# Editing an antibody Fv against a Bacillaceae tRNA methyltransferase

The starting design was an antibody Fv that sat across a mostly helical surface of a Bacillaceae tRNA methyltransferase, with its loops gathered around the C-terminal end of the target chain. All structures here were computed, and every verdict on binding is a prediction from a modelled interface, not a measurement.

Target sequence, possibly a single domain: MKLIQNMVNYKVNIITGAELFKYARQFNVKISREDAEKIADYVRGKQLDIFDDEARSKALKDIAKITSPLTAKEINRVFVLLAK

Starting design: VH: QVQLVQSGAEVKKPGASVKVSCKASGYNFNYKKIHWVRQAPGQGLEWMGRILALLGFTKYAPRLQDRVTMTRDTSTSTVYMELSSLRSEDTAVYYCARDGPNGAGGLAYWGQGTTVTVSS VL: DVVMTQSPLSLPVTLGQPASISCKSSQSVENIFGTNLLNWFQQRPGQSPRRLIYEASNRDSGVPDRFSGSGSGTDFTLKISRVEAEDVGVYYCMQSRSSPLTFGQGTRLEIK

Here is the predicted structure of the unmutated complex.
């Protein structure tokens, strides 16, 4: 479990906007390509632990500011699926 | 249409283990969590844990984490709940339940329940 | 753990009359988006639970509109505007904000 979580966090840490947009479609999460690029730029290099509730909540608030509350709510569906 | 079909009733002695199955159909098995909830006779509902089939990610109720194991078989779209070191207080109906569409709320679809009786 | 407290635990109601069930949580069940992660379930005698309400106030598909949920934060209410015979059963609230997921004790609704 923890090893797989580290692999997911690593992938998030290096994710591109194109990859994020593609995965969003696979999870039926509706975000624009533009927002996917913004989110990818935000998360890259931050070593975000999406499995930590406080780190995840802070990231979602920041994502809402750089995109929109609706986009952040859509991204949260993936975070909740994986972490909660 | 979403269906969750559980394995049949079990009778066990204290100290044994039980493994209950829940076969899912009507949706993409990988992208929804399956939870387990039990109900002792005449009692309320207790959440035991859940599994996400995509990566086998589990989370267990702290009271049960030392005794419960959840696994899945993606080739048969089936999840399993195993409870070890059974006690008489583990006598209950065990339900599997799935998350709602797009993760909206929890426990939207329920299996029919599996009665597990632990007696000496 | 978040403790969910229901009242009343037993609720006899005359057919056609309203019913109201309270659910209180020991801490807020509101997420950072302002969504109240509070669910209501009905369990008819001998049956599996059925979800009625998710996110405090949204009815599931196929749930009659006489059922409504309201509340926020720590205080929630399920209302049945006119009780019908098929509404007999036990009603549970459940929070899905925090792990572990926790249920109220249940409210037994009976026709009298």
């Amino acid at each position: 479990m923890k090893l797989i979580q580290n692999m997911v966090n690593y992938k998030v840490n290096i994710i591109t906007g194109a990859e994020l947009f593609k995965y969003a479609r696979q999870f039926n999460v509706k975000i624009s390509r533009e927002d996917a690029e913004k989110i990818a730029d935000y998360v890259r290099g931050k070593q975000l632990d999406i499995f930590d509730d406080e780190a995840r909540s802070k990231a979602l608030k920041d994502i809402a500011k750089i995109t929109s509350p609706l986009t952040a709510k859509e991204i949260n569906r993936v975070f909740v699926l994986l972490a909660k | 249409q979403v269906q969750l079909v559980q394995s049949g009733a079990e009778v066990k002695k204290p100290g044994a283990s039980v493994k209950v199955s829940c076969k899912a159909s009507g949706y993409n098995f990988n992208y929804k969590k399956i939870h387990w909830v039990r109900q002792a006779p005449g009692q309320g509902l207790e959440w035991m844990g859940r599994i996400l089939a995509l990566l086998g990610f589990t989370k267990y109720a702290p009271r049960l984490q030392d005794r419960v194991t959840m696994t899945r078989d993606t080739s048969t779209s089936t999840v399993y709940m195993e409870l070890s070191s059974l006690r008489s207080e583990d006598t209950a109906v065990y339900y599997c339940a799935r998350d709602g569409p797009n993760g909206a709320g929890g426990l939207a679809y329920w299996g029919q329940g599996t009665t597990v009786t632990v007696s000496s | 753990d978040v403790v969910m407290t229901q009242s009343p635990l037993s609720l006899p109601v005359t057919l056609g009359q309203p019913a109201s069930i309270s659910c209180k949580s020991s801490q807020s069940v509101e997420n950072i988006f302002g969504t109240n992660l509070l669910n209501w379930f009905q369990q008819r005698p001998g049956q599996s639970p059925r979800r009625l309400i998710y996110e405090a106030s949204n009815r599931d598909s196929g749930v009659p509109d006489r059922f409504s949920g309201s509340g926020s934060g720590t205080d929630f209410t399920l209302k049945i505007s006119r009780v019908e015979a098929e509404d007999v059963g036990v009603y549970y609230c459940m929070q899905s904000r925090s792990s572990p997921l926790t249920f109220g004790q249940g409210t037994r609704l009976e026709i009298k």

Numbering runs sequentially along each chain, and binder residues are marked heavy or light.

Heavy K33, R50 and K59 hydrogen-bonded to the backbone of target V80, K84 and A83, respectively. Heavy L52 rested against target L81 and L82, heavy F57 covered target M1, I4, F51 and L82, and heavy Y31 and L54 met target F27. Light I32 lay along target S57, L60 and K61, and light F33 against target L60, A72, K73 and N76. Light R97 made a backbone hydrogen bond to target K84 but also brought a like charge close to it.

## Candidate 1: heavy G to D at position 105

Changing G to D at heavy position 105, in CDR-H3, gave a better predicted binder, which became the working design. The glycine had no steady contact, while the aspartate grazed target V80 and K84. Heavy K33 and light S96 gained hydrogen bonds to target K84, and the close approach of light R97's charge disappeared. An acid plausibly suited this crowd of positive groups.

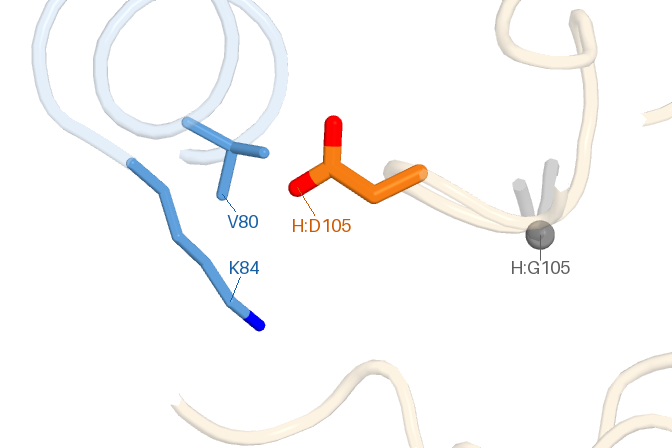
Heavy G to D at position 105 near target V80 and K84, with the old binder laid onto the new pose, the old side chain gray, the new one orange and target residues blue. The close-ups each come from a single predicted structure, whose polar contacts are dashed; the text goes by what most predictions agree on, which may be fewer bonds.

## Candidate 2: heavy F to P at position 57, light F to L at position 33

Together, F to P at heavy position 57 and F to L at light position 33 were predicted to diminish binding sharply. The heavy CDR-H2 ring had covered a hydrophobic patch, and the light CDR-L1 ring had lain against target A72, K73 and N76. No reliable pose emerged. Lost packing or a proline-distorted loop could have been responsible, but the edits could not be judged separately.

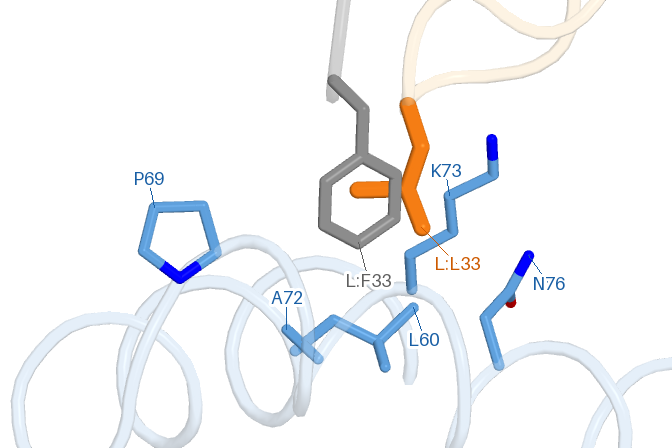
Light F to L at position 33, with target L60, P69, A72, K73 and N76.

## Candidate 3: heavy T to L at position 58, light S to Y at position 96

The modelled interaction got weaker with T to L at heavy position 58 and S to Y at light position 96. In CDR-H2, leucine lost threonine's faint contact with target M1. In CDR-L3, serine's backbone hydrogen bond to target K84 gave way to a glancing touch from tyrosine. Either loss may have mattered, and neither edit was kept.

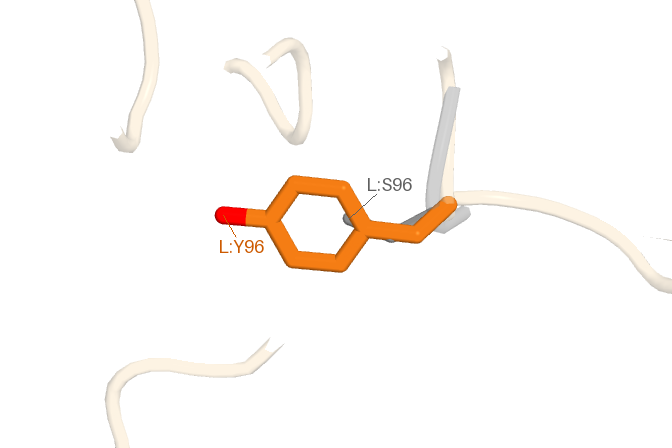
Light S to Y at position 96, with no target residue near enough to draw.

## Candidate 4: light F to W at position 33, light R to H at position 97

Pairing F to W at light position 33 with R to H at light position 97 produced a far poorer predicted binder. Tryptophan kept phenylalanine's partners and reached target L60, which light I32 stopped contacting. Histidine made a backbone hydrogen bond to target K84, which arginine had only brushed, and heavy R50 gained one to the backbone of target L82. These contacts did not explain so large a drop.

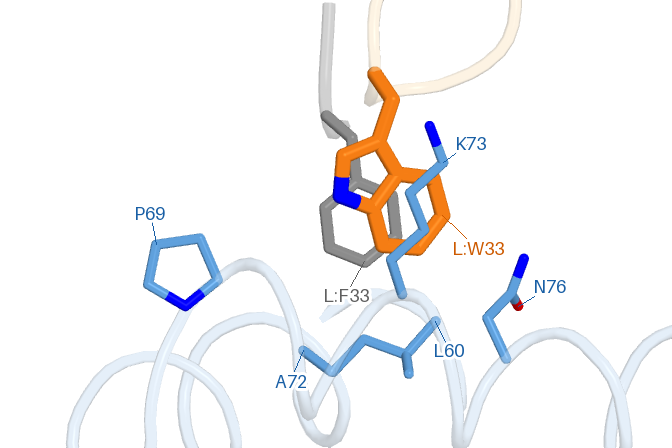
Light F to W at position 33, with target L60, P69, A72, K73 and N76.

## Candidate 5: heavy Y to L at position 31, heavy K to V at position 59

The heavy edits Y to L at position 31 and K to V at position 59 were predicted to destabilize the complex. In CDR-H1, leucine met target F27 as tyrosine had. In CDR-H2, valine could not replace lysine's hydrogen bond to the backbone of target A83, a plausible but unisolated cause. Heavy L52 also lost target L82 as heavy R50 bonded to it, and light R97 approached the like charge of target R56.

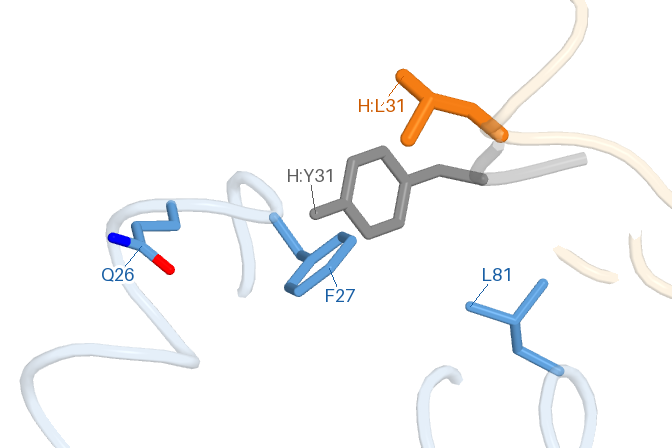
Heavy Y to L at position 31, beside target Q26, F27 and L81.

## Candidate 6: heavy K to H at position 32

Predicted binding stayed about the same with K to H at heavy position 32, so the edit was not kept. Both side chains only skimmed target L81, suggesting that this CDR-H1 position contributed little directly.

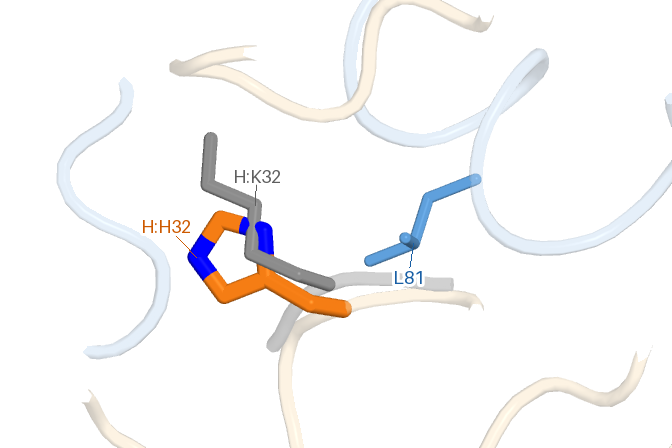
Heavy K to H at position 32, beside target L81.

## Candidate 7: heavy P to W at position 101

With P to W at heavy position 101, the Fv was about as likely to bind, by the model. Proline's slight contact with target R77 became a backbone hydrogen bond, but the large CDR-H3 ring found no substantial packing. The working design retained proline.

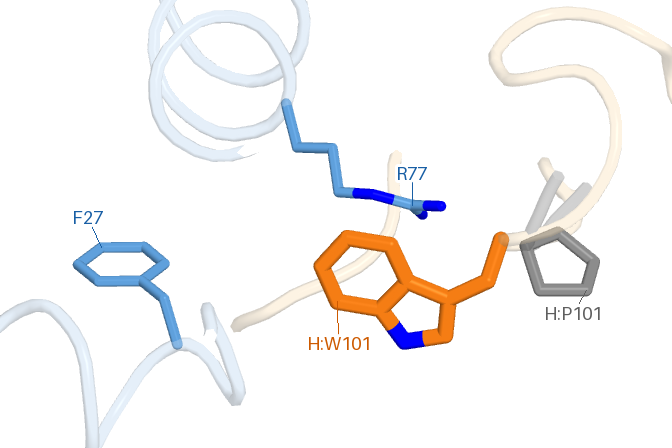
Heavy P to W at position 101, with target F27 and R77.

## Candidate 8: light R to K at position 97

The edit R to K at light position 97 left the modelled interaction essentially unchanged and was not adopted here. Lysine made a backbone hydrogen bond to target K84, where arginine had been in marginal contact. This CDR-L3 swap preserved the positive charge, perhaps explaining the flat result.

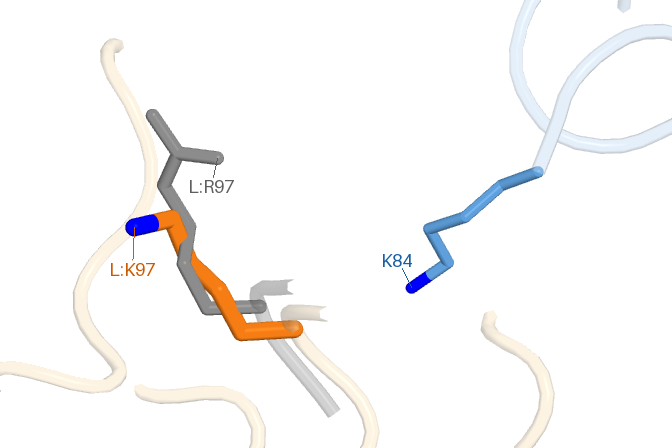
Light R to K at position 97, beside target K84.

## Candidate 9: light T to E at position 35, light R to K at position 97

Combining T to E at light position 35 with R to K at light position 97 was predicted to boost binding, and both entered the working design. In CDR-L1, threonine had scarcely reached target K73, whereas the longer, acidic glutamate lay against it and formed a salt bridge. Light K97 only brushed target K84, and heavy K33 lost its bond to that residue's backbone. Since the lysine edit alone had been neutral, the glutamate probably supplied the gain.

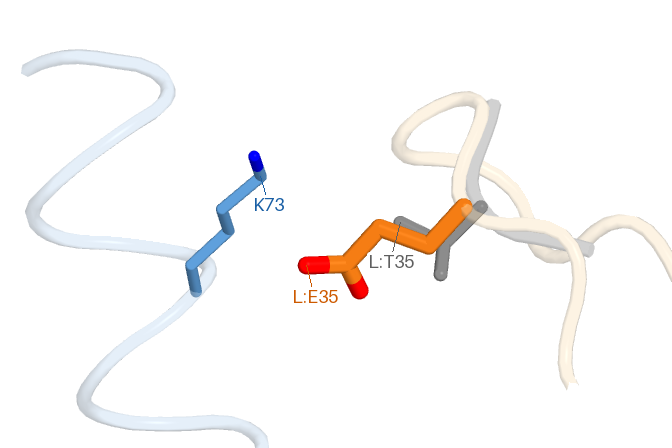
Light T to E at position 35, beside target K73.

## Candidate 10: light F to E at position 33

After F to E at light position 33, the Fv was much less likely to bind, by the model. Phenylalanine had spanned target L60, A72, K73 and N76, and the variant could not be placed with confidence. Despite the nearby target lysine, this spot seemed to need nonpolar packing, and burying a carboxylate is generally costly.

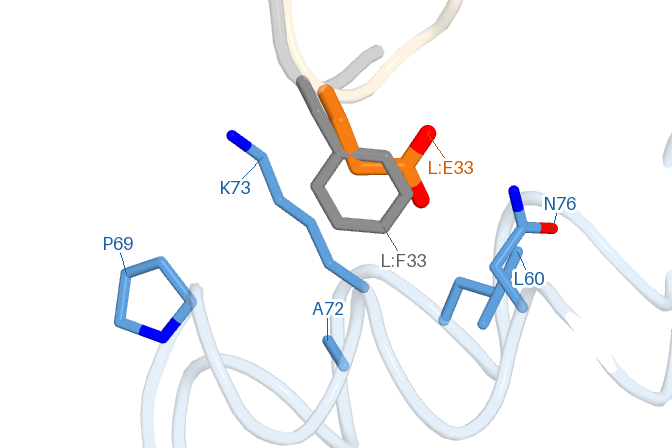
Light F to E at position 33, laid onto the earlier design's pose, with target L60, P69, A72, K73 and N76.

## Candidate 11: heavy Y to N at position 31, heavy K to R at position 33

An equally good predicted binder came from Y to N at heavy position 31 plus K to R at heavy position 33. Asparagine kept contact with target F27 and traded tyrosine's packing against target Q26 for a hydrogen bond to its backbone. Arginine preserved lysine's contacts with target V80 and L81 and added a bond to the backbone of target K84. The extra bonds brought no net benefit, and neither edit was kept.

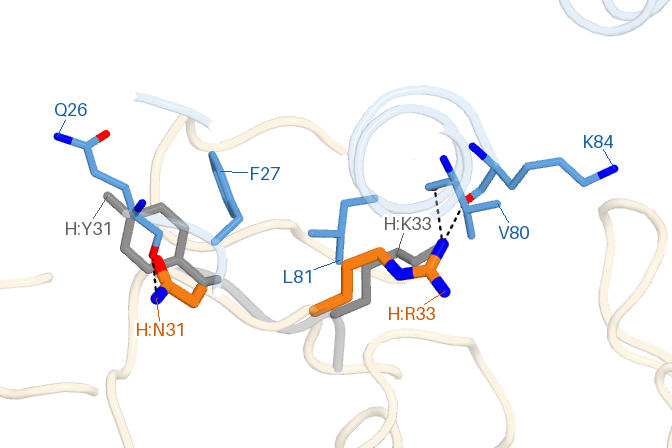
Heavy K to R at position 33 and Y to N at position 31, with target Q26, F27, V80, L81 and K84.

## Candidate 12: heavy K to D at position 59

Changing K to D at heavy position 59 was predicted to destabilize the complex severely. Lysine had hydrogen-bonded to the backbone of target A83, and the variant had no dependable pose. Aspartate's short side chain cannot donate that bond, and its charge may have been repelled by the target's nearby C terminus.

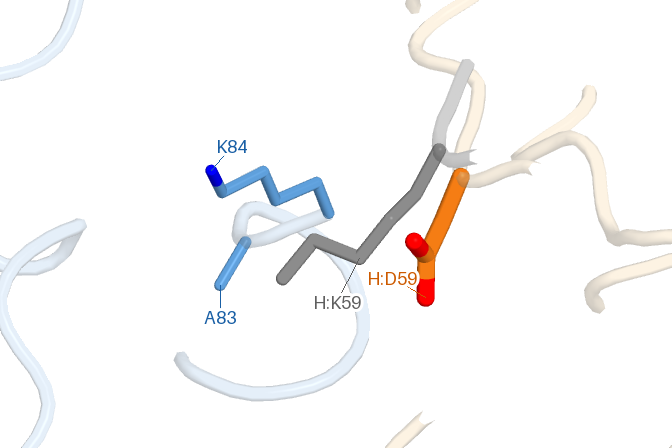
Heavy K to D at position 59, with target A83 and K84.

## Candidate 13: heavy K to H at position 32

On the updated working design, K to H at heavy position 32 made no appreciable difference to predicted binding. Histidine, like lysine, hardly reached target L81, and lysine stayed.

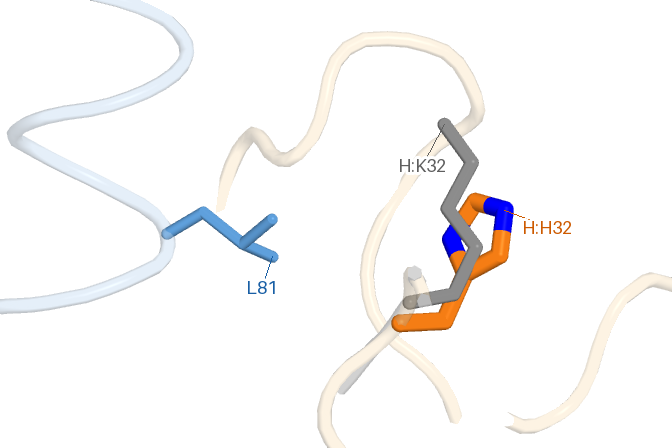
Heavy K to H at position 32, with target L81.

## Candidate 14: heavy F to L at position 57

The modelled interaction got stronger with F to L at heavy position 57, which joined the working design. Leucine kept the ring's contacts with target M1, I4, F51 and L82 but gave up target V8. Heavy R50 gained a hydrogen bond to the backbone of target L82. A smaller side chain that remained hydrophobic may have let CDR-H2 settle more comfortably.

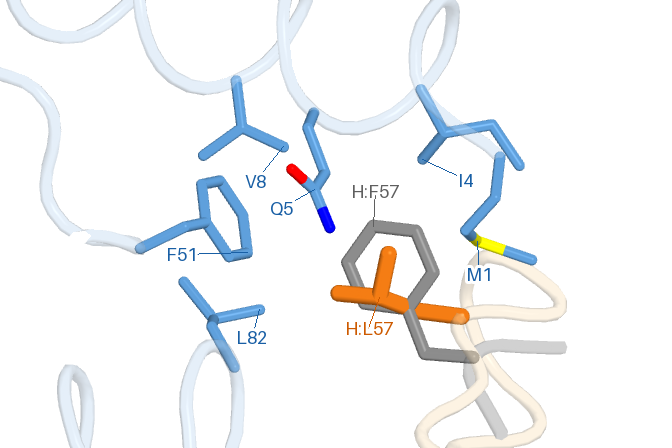
Heavy F to L at position 57, among target M1, I4, Q5, V8, F51 and L82.

## Candidate 15: heavy K to H at position 32

In this background, K to H at heavy position 32 was predicted neither to boost nor to diminish binding. Contact with target L81 remained faint. Heavy N102 came against target R77 and light K97 made a backbone hydrogen bond to target K84, without evident benefit, so the edit was left out.

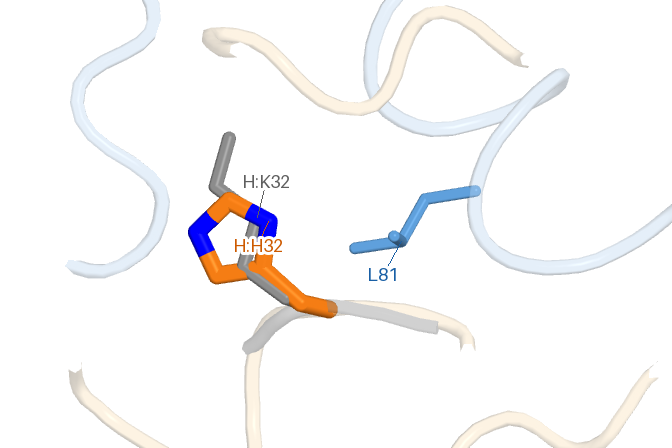
Heavy K to H at position 32, near target L81.

## Candidate 16: heavy K to W at position 33

A far poorer predicted binder resulted from K to W at heavy position 33. This CDR-H1 lysine had bonded to the backbone of target V80 while leaning on target L81. The variant gave no trustworthy pose, possibly because a rigid, neutral ring could not fit where a flexible, positive side chain had.

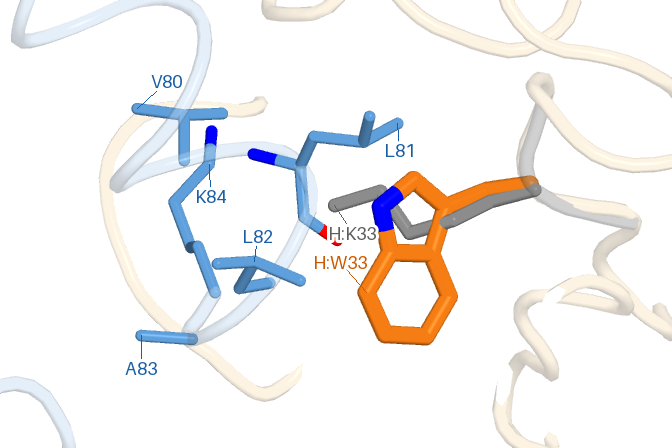
Heavy K to W at position 33, laid onto the earlier design's pose, with target V80, L81, L82, A83 and K84.

## Candidate 17: heavy L to M at position 52

The predicted stability of the complex held steady with L to M at heavy position 52. Both hydrophobic side chains rested against target L81 and L82, so this CDR-H2 site appeared to accept either. Leucine was retained.

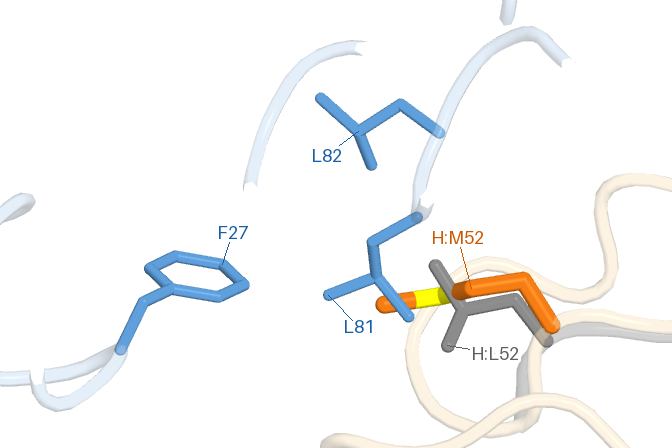
Heavy L to M at position 52, with target F27, L81 and L82.

## The final design and what the predictions favor

The best design overall was candidate 14, a far better predicted binder than the start, with a confidently modelled interface. It carried heavy F to L at position 57, heavy G to D at position 105, light T to E at position 35 and light R to K at position 97.

Final design: VH: QVQLVQSGAEVKKPGASVKVSCKASGYNFNYKKIHWVRQAPGQGLEWMGRILALLGLTKYAPRLQDRVTMTRDTSTSTVYMELSSLRSEDTAVYYCARDGPNGADGLAYWGQGTTVTVSS VL: DVVMTQSPLSLPVTLGQPASISCKSSQSVENIFGENLLNWFQQRPGQSPRRLIYEASNRDSGVPDRFSGSGSGTDFTLKISRVEAEDVGVYYCMQSKSSPLTFGQGTRLEIK

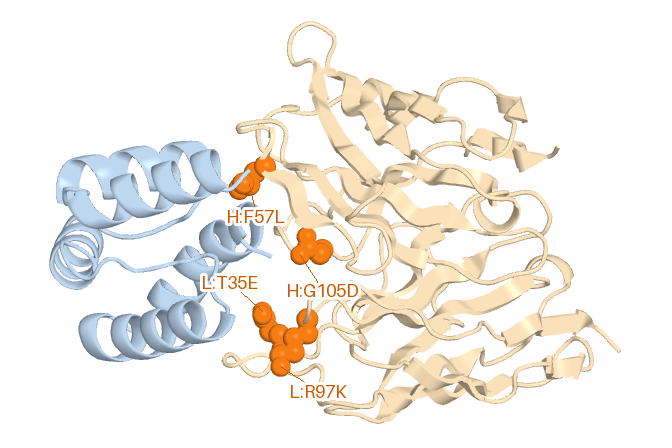
The whole final complex, with the target pale blue, the binder pale orange and side chains that differ from the start as orange spheres.

The predictions favor long, positive hydrogen-bond donors at heavy 33, 50 and 59, facing the target backbone from V80 to K84, although heavy 50 was never varied. They favor acids facing the target's lysine side chains: in the final model, heavy D105 formed a salt bridge with target K84, as did light E35 with target K73.

Around these polar contacts, they favor hydrophobic groups of the right size: leucine over phenylalanine at heavy 57, leucine or methionine at heavy 52, and phenylalanine at light 33. The swaps tried at heavy 32 and 101 mattered little.

They argue against an acid at heavy 59 or light 33 and against tryptophan at heavy 33. Proline at heavy 57, valine at heavy 59, tyrosine at light 96 and leucine or tryptophan at light 33 also warrant caution, though each was seen only alongside another edit.